# Side-chain changes in a nanobody designed against Gloeobacter ferredoxin

The target was ferredoxin from Gloeobacter: MDGSQPAGSVQDQMWRCIDLCLSAHHMCLATAMHRIELGGEAADLAQVRLLLDCAELCQTHANLMSRQSEFHVRVSPLCAEACNRAATACEMLKDDPQAQACAKACRLASESCEKMTYAGSALGATA

The starting nanobody, numbered sequentially along its chain, was: DVQLQASGGGSVQAGGSLRLSCVASQNIDDLPGMGWYRQVPGSQRERVALIIPGQFKIAGSVEGRFTISRDNAKNSIYLQMNNLKPEDSAVYYCRALEDDDYWGQGTQVTVSS

Predicted structure:
């Protein structure tokens, strides 16, 4: 049983990263609007801007990976950073299910983007 | 960790239908996404369907024939496969996006002419 499942490949990892970035993209857009609807401290301009920036970077990164653009390795660490910061901003809304789901999506996207950074760095570091 | 079990595969004649099921071990409402993938021996896995918050994606090769759905009460997602063709024969896997490198057992679909 322990060896029955197929081993992951770079392509499998890339599909996962694409899909996590698409999920984080949607969650960041939805959560930015959610924070505006909540108003008050939740609707802070800097935090809403961060979510919108993260959503844009996630979509861009997914697109670059989908067409196997060489630029995806350069965007990957920026996308990871934006996702980490977005996750932190969302985690601060402790009792908000929408924000907590967004934080989870962003943390997973960030971890996956970091994996894609290392994969690209390992291949390109000797060149 | 999200434990997923895929089932519902089998043999069917071309033009037929199958419905694959994937049952999760935890509540699926807040998951970042789940998808269906397939693999023919000797080839790389391809994504055939994805469900993420607010949207679905279906691979172009099966668009119009396959649909993905979910039933939150049963912690399940489904892949409805209609008008099956021999080239749809593969092992089908379901996967939660939370899982890194875990693919589970999959379910075999065999479409005969």
């Amino acid at each position: 049983m322990d060896g029955s499942q197929p081993a992951g490949s770079v392509q499998d990892q890339m599909w996962r990263c694409i899909d996590l970035c698409l999920s984080a993209h949607h969650m960041c857009l939805a959560t930015a609007m959610h924070r505006i609807e909540l108003g008050g401290e939740a609707a802070d301009l800097a935090q809403v801007r961060l979510l919108l920036d993260c959503a844009e970077l996630c979509q861009t990164h997914a697109n670059l990976m989908s067409r196997q653009s060489e630029f995806h390795v350069r965007v990957s660490p920026l996308c990871a950073e934006a996702c980490n910061r977005a996750a932190t901003a969302c985690e601060m809304l402790k009792d908000d299910p929408q924000a907590q789901a967004c934080a989870k999506a962003c943390r997973l996207a960030s971890e996956s983007c970091e994996k894609m950074t290392y994969a690209g760095s390992a291949l390109g570091a000797t060149a | 960790d999200v434990q997923l079990q895929a089932s519902g595969g089998g043999s069917v004649q071309a033009g037929g239908s199958l419905r694959l099921s994937c049952v999760a071990s935890q509540n699926i409402d807040d998951l970042p996404g789940m998808g269906w993938y397939r693999q023919v021996p000797g080839s790389q896995r391809e994504r055939v369907a994805l469900i993420i918050p607010g949207q679905f994606k279906i691979a172009g090769s099966v668009e119009g024939r396959f649909t993905i759905s979910r039933d939150n009460a049963k912690n399940s997602i489904y892949l409805q496969m209609n008008n099956l063709k021999p080239e749809d024969s593969a092992v089908y896997y379901c996967r939660a996006l939370e899982d890194d490198d875990y693919w589970g057992q999959g379910t075999q679909v065999t479409v005969s002419s």

All structures and outcomes described here were predicted by computation, and none was measured experimentally.

## Step 1: P53L

The binder's Pro53, in CDR2, lay against target His26 and Met27 and made a backbone hydrogen bond to His26. The predicted result of P53L was much poorer binding. No reliable binding mode emerged, possibly because proline's rigid ring had shaped the loop.

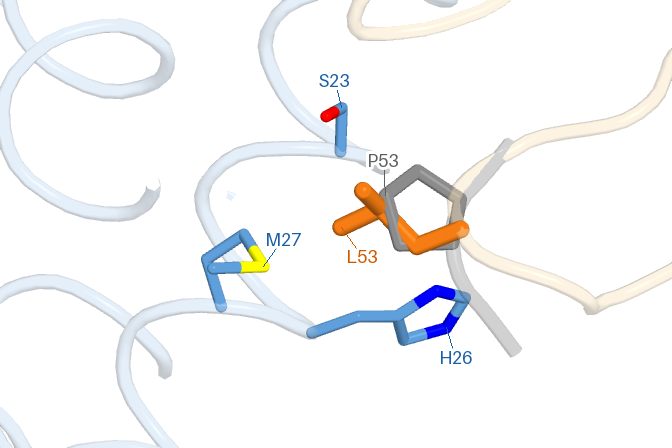
P53L beside target Ser23, His26 and Met27, with the old side chain gray, the new one orange and target residues blue. Each close-up shows one of several predicted models, with close polar atoms joined by dashes; the text counts only contacts that most of the models share.

## Step 2: L50K

Leu50, in CDR2, rested on target Asp19. Were L50K adopted, the target would be expected to be held far more weakly. The complex could not be modelled with confidence, suggesting that a possible charge pair was no substitute for leucine's nonpolar packing.

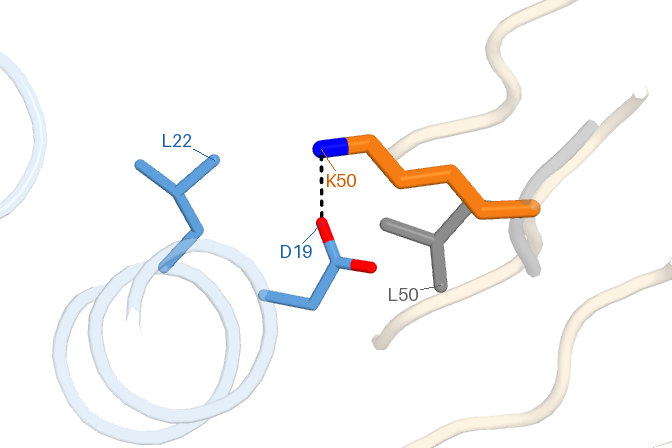
L50K near target Asp19 and Leu22.

## Step 3: I52Y+G54Y+D99Y

In CDR2, Ile52 contacted target Leu22 and Ser23, and Gly54 grazed target His26; in CDR3, the Asp99 backbone hydrogen-bonded to target Arg16. Versus the parent sequence, this variant was predicted to bind far worse. It found no dependable placement, and none of the three tyrosines could be singled out.

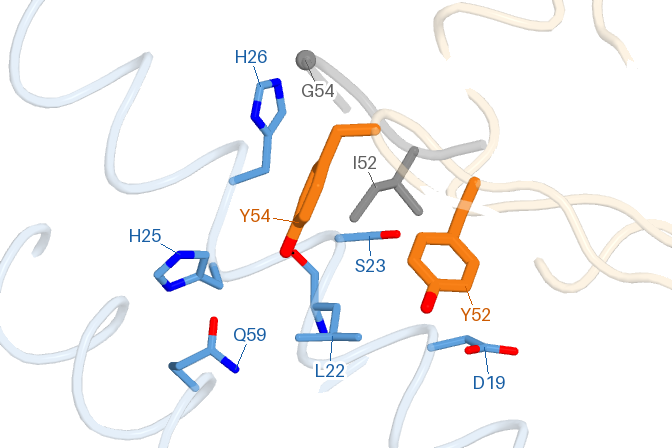
I52Y+G54Y among target residues including Leu22, Ser23 and His26.

## Step 4: P32V+L50K+D99W

Pro32, in CDR1, touched target Leu20, Ala105 and Leu108, with a backbone hydrogen bond to Ser23. Binder Leu50 and Asp99 met target Asp19 and Arg16, respectively. Carrying these changes, the nanobody was modelled as a much weaker binder. Its position was uncertain, and L50K alone had already been enough for such a loss.

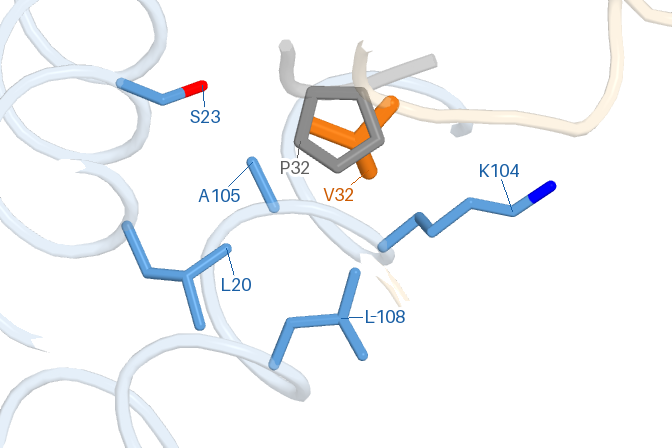
P32V near target Leu20, Ser23, Ala105 and Leu108.

## Step 5: L50F+L97R+D101N

Binder Leu50 and Leu97 both touched target Asp19, with Leu97 also reaching target Leu20 and Arg16. Asp101, in CDR3, skimmed target Gly8 and Gln13. The combination gave much poorer predicted binding. No credible complex formed; placing a charge beside nonpolar target Leu20 was one possible cause.

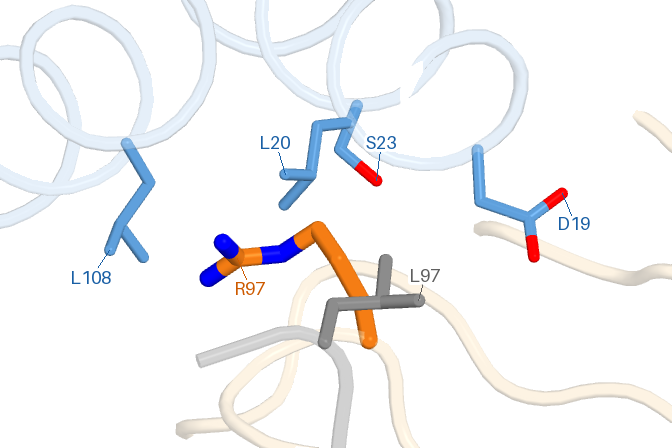
L97R beside target Asp19, Leu20, Ser23 and Leu108.

## Step 6: P53K+R95G

Binder Pro53 contacted target His26 and Met27, while CDR3's Arg95 lay against the like-charged target Arg16. With both changes adopted, the predicted hold on the target was far weaker. The geometry was unresolved, so any relief of repulsion was presumably outweighed by lost packing or loop rigidity.

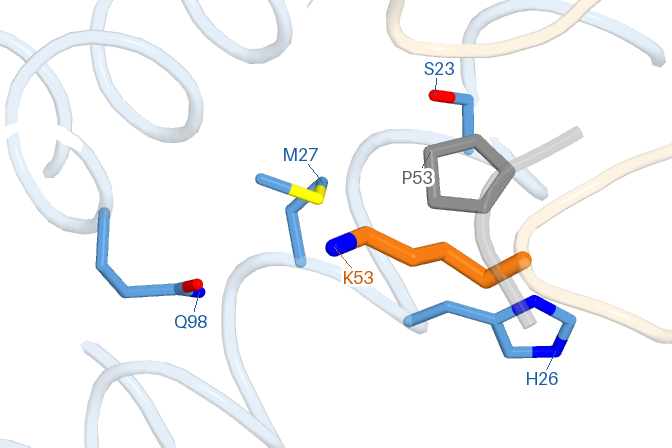
P53K near target Ser23, His26, Met27 and Gln98.

## Step 7: P53N

Asparagine replaced the binder proline that faced target His26 and Met27. Compared with the parent sequence, P53N was computed to bind far worse. Again there was no trustworthy arrangement. Similar losses with nonpolar leucine and polar asparagine pointed to a need for proline's shape.

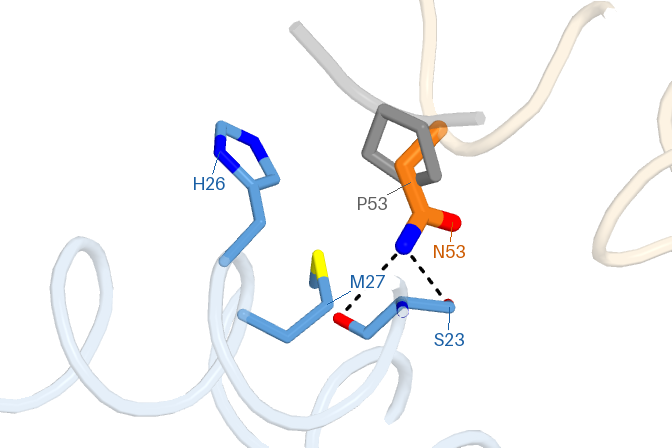
P53N beside target Ser23, His26 and Met27.

## Step 8: G54K+L97F

Binder Gly54 lightly touched target His26, while Leu97 covered target Asp19 and Leu20 and bonded through its backbone to target Arg16. With G54K+L97F, the nanobody was predicted to be a far weaker binder. It could not be placed reliably, and either larger side chain might have crowded the interface.

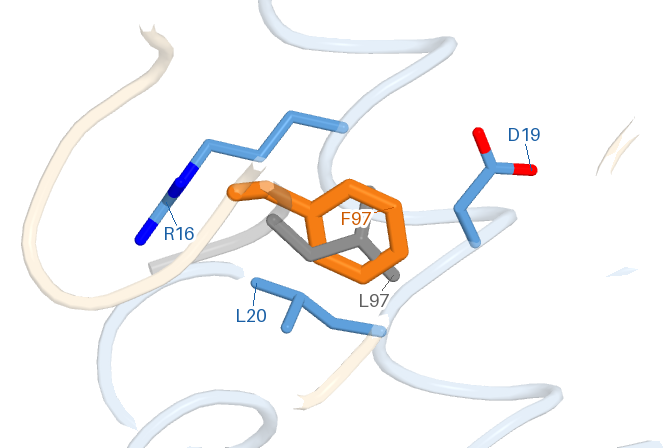
L97F near target Arg16, Asp19 and Leu20.

## Step 9: P32I+I52F+D99E

Binder Pro32 sat on target Leu20, Ala105 and Leu108, Ile52 on target Leu22 and Ser23, and Asp99 bonded to target Arg16. On balance, predicted binding was about unchanged, and the parent sequence was retained.

Ile32 met target Lys104, Ala105 and Leu108, and Phe52 kept isoleucine's partners. Binder Arg95 gained a salt bridge to target Asp19, while Pro53 lost target Met27. Gains and losses may have cancelled.

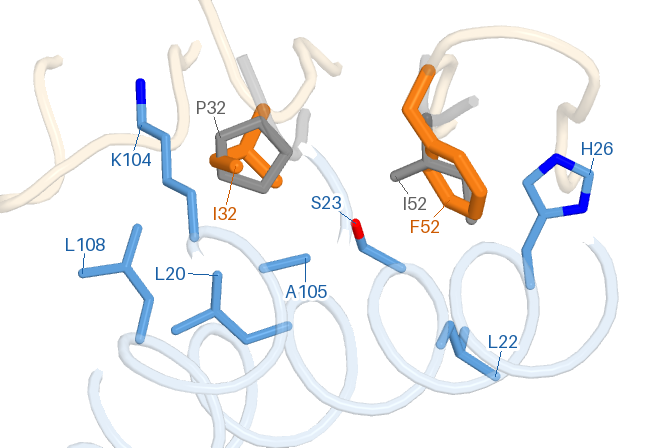
P32I+I52F with target residues including Leu22, Ser23, Lys104 and Leu108.

## Step 10: D99E

Binder Asp99, whose backbone bonded to target Arg16, was now lengthened on its own. With D99E adopted, the target was expected to be held more tightly, and this became the parent sequence.

Glu99 only brushed target Arg16 and Leu108, so the benefit was probably indirect. Binder Asp101 gained a salt bridge to target Arg16, Arg95 exchanged its repulsion with that arginine for a hydrogen bond to the target's Asp12 backbone, and framework Tyr37 settled against target Trp15.

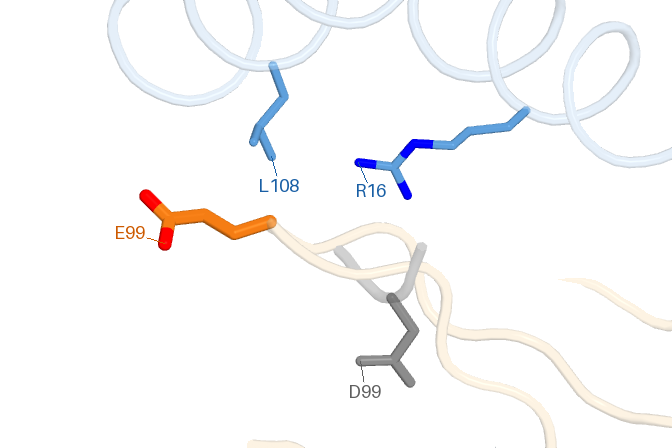
D99E near target Arg16 and Leu108, with the old binder superimposed on the new pose.

## Step 11: G54T

Binder Gly54 had only marginal contact with target His26. Relative to the parent sequence, G54T was predicted to bind worse. Thr54 hydrogen-bonded to His26, but binder Arg47 and Ile52 lost packing against target Asp19 and Leu22, respectively, which perhaps cost more than the bond supplied.

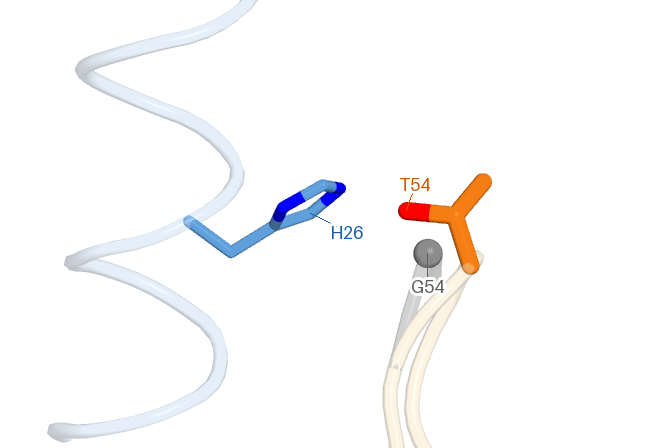
G54T beside target His26.

## Step 12: Q55A+E98D+Y102F

Binder Gln55 and Tyr102 grazed target His26 and Ser4, respectively. Glu98 formed a salt bridge with target Lys104 and a backbone hydrogen bond to target Arg16. Carrying all three changes, the nanobody was modelled as a stronger binder and became the parent sequence.

Ala55 nestled against target His26, Asp98 preserved both of glutamate's interactions, and Phe102 made no lasting contact. Binder Leu50 and Ile52 gained contacts with target Leu22 and His26, although Pro53 lost its hydrogen bond. Closer CDR2 packing may have helped, but no change was tested alone.

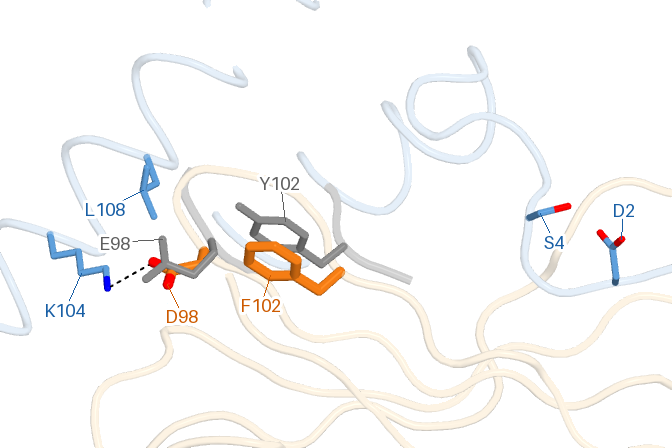
E98D+Y102F with target Asp2, Ser4, Lys104 and Leu108.

## Step 13: I52V+K57Y

In CDR2, Ile52 touched target Leu22, Ser23 and His26, and Lys57 touched only Leu22. The net prediction for I52V+K57Y was improved binding, and both changes were carried forward.

Val52 retained only target Ser23, while Tyr57 lay across target Leu22 and His26 and hydrogen-bonded to the histidine. The ring plausibly took over surface that the smaller valine had vacated.

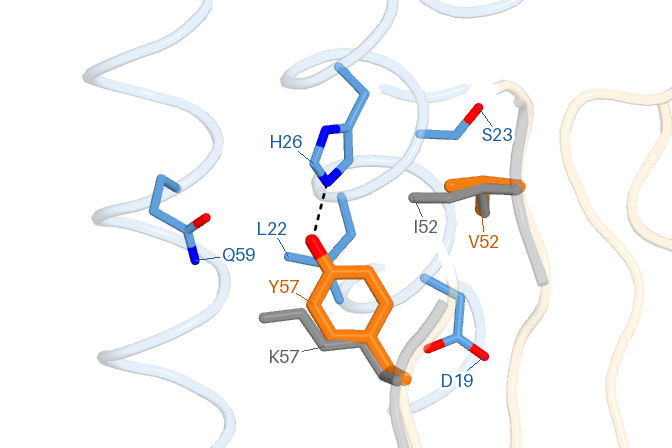
I52V+K57Y with target residues including Leu22, Ser23 and His26.

## Step 14: R95K

Binder Arg95 bonded to the backbone of target Asp12 and leaned on target Arg16. Had R95K been adopted, the predicted hold would have been about equally tight, so the parent sequence stood. Lys95 formed a salt bridge with target Asp19, perhaps offset by lost packing at target Leu108 and Asp12.

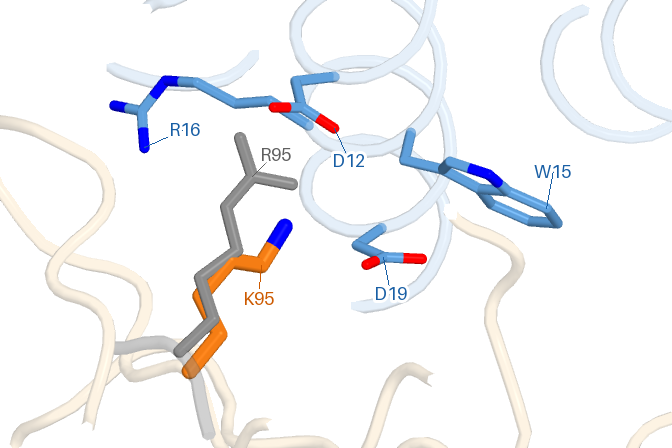
R95K among target Asp12, Trp15, Arg16 and Asp19.

## Step 15: V52Y

Binder Val52 contacted only target Ser23. Against the parent sequence, V52Y was computed to bind far worse.

Tyr52 touched target Asp19, Leu22 and Ser23 and hydrogen-bonded to Asp19, but binder Pro32, Gln44 and Leu50 each lost a contact. Since phenylalanine had been tolerated in step 9, size alone seemed an insufficient explanation. Burial of the hydroxyl, or crowding now that the binder carried Tyr57, might have been responsible.

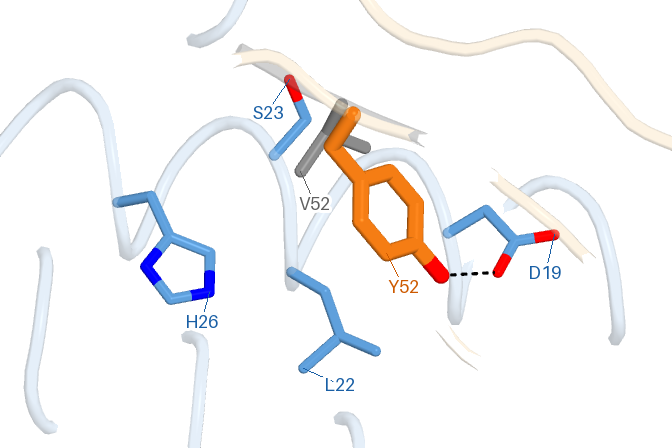
V52Y beside target Asp19, Leu22, Ser23 and His26.

## Step 16: L50N+Y57Q

Binder Leu50 rested on target Asp19 and Leu22, and Tyr57 engaged target Leu22 and His26. Bearing both amides, the nanobody was expected to be a much weaker binder.

Asn50 hydrogen-bonded to target Asp19 but left Leu22, while binder Tyr37 lost its own bond to that aspartate. Gln57 kept target Leu22 but not His26. The polar replacements probably covered this part of the helix less well.

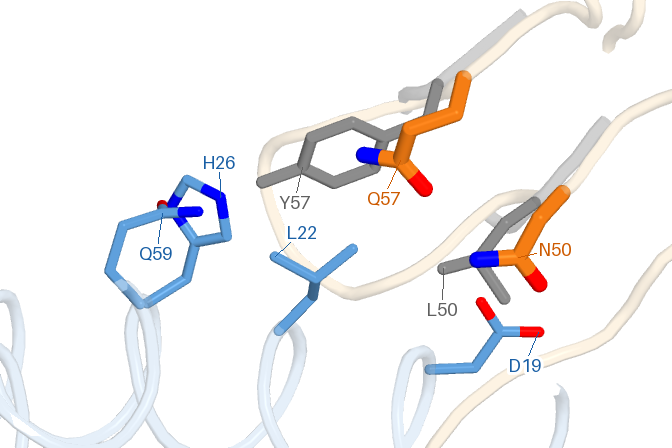
L50N+Y57Q near target Asp19, Leu22, His26 and Gln59.

## Step 17: Y57G

Glycine replaced the binder tyrosine that spanned target Leu22 and His26. The computed consequence was much poorer binding. Gly57 made no persistent contact, the nanobody shifted, and its Arg45, Arg95 and Trp103 lost their interactions with target Asp12. Tyr57 therefore appeared to steady the whole orientation.

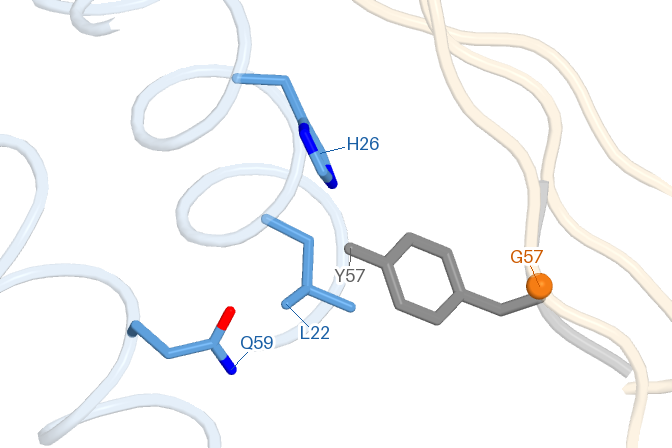
Y57G near target Leu22, His26 and Gln59.

## The final design and the target's preferences

The best design, from step 13, carried I52V+Q55A+K57Y+E98D+D99E+Y102F and was predicted to bind far better than the starting nanobody, with a confidently modelled interface.

Its sequence was: DVQLQASGGGSVQAGGSLRLSCVASQNIDDLPGMGWYRQVPGSQRERVALIVPGAFYIAGSVEGRFTISRDNAKNSIYLQMNNLKPEDSAVYYCRALDEDDFWGQGTQVTVSS

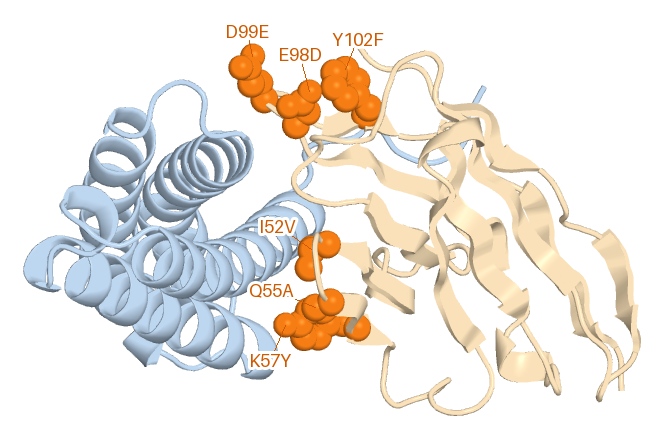
The final complex, with the target pale blue, the binder pale orange and side chains differing from the start as orange spheres.

Along the target helix bearing Leu22, Ser23, His26 and Met27, the predictions favored a compact, largely nonpolar CDR2 (Leu50, Val52, Pro53, Gly54 and Ala55), completed by an aromatic hydrogen-bonding partner, Tyr57. Nonpolar binder Pro32 and Leu97 covered target Leu20. In CDR3, acidic side chains were favored, with Asp98 pairing with target Lys104, Asp101 with target Arg16, and glutamate preferred to aspartate at 99. Binder position 95 accepted arginine or lysine. Framework Tyr37, Arg45, Arg47 and Trp103, never varied, engaged target Asp12, Trp15 and Asp19.

The predictions disfavored replacing binder Pro53, putting lysine at 50, threonine at 54 or tyrosine at 52, and removing the ring at 57. Replacements of Leu97 also fared badly, although they were tried only in combinations. More generally, they favored preserving existing packing over gaining a hydrogen bond at its expense.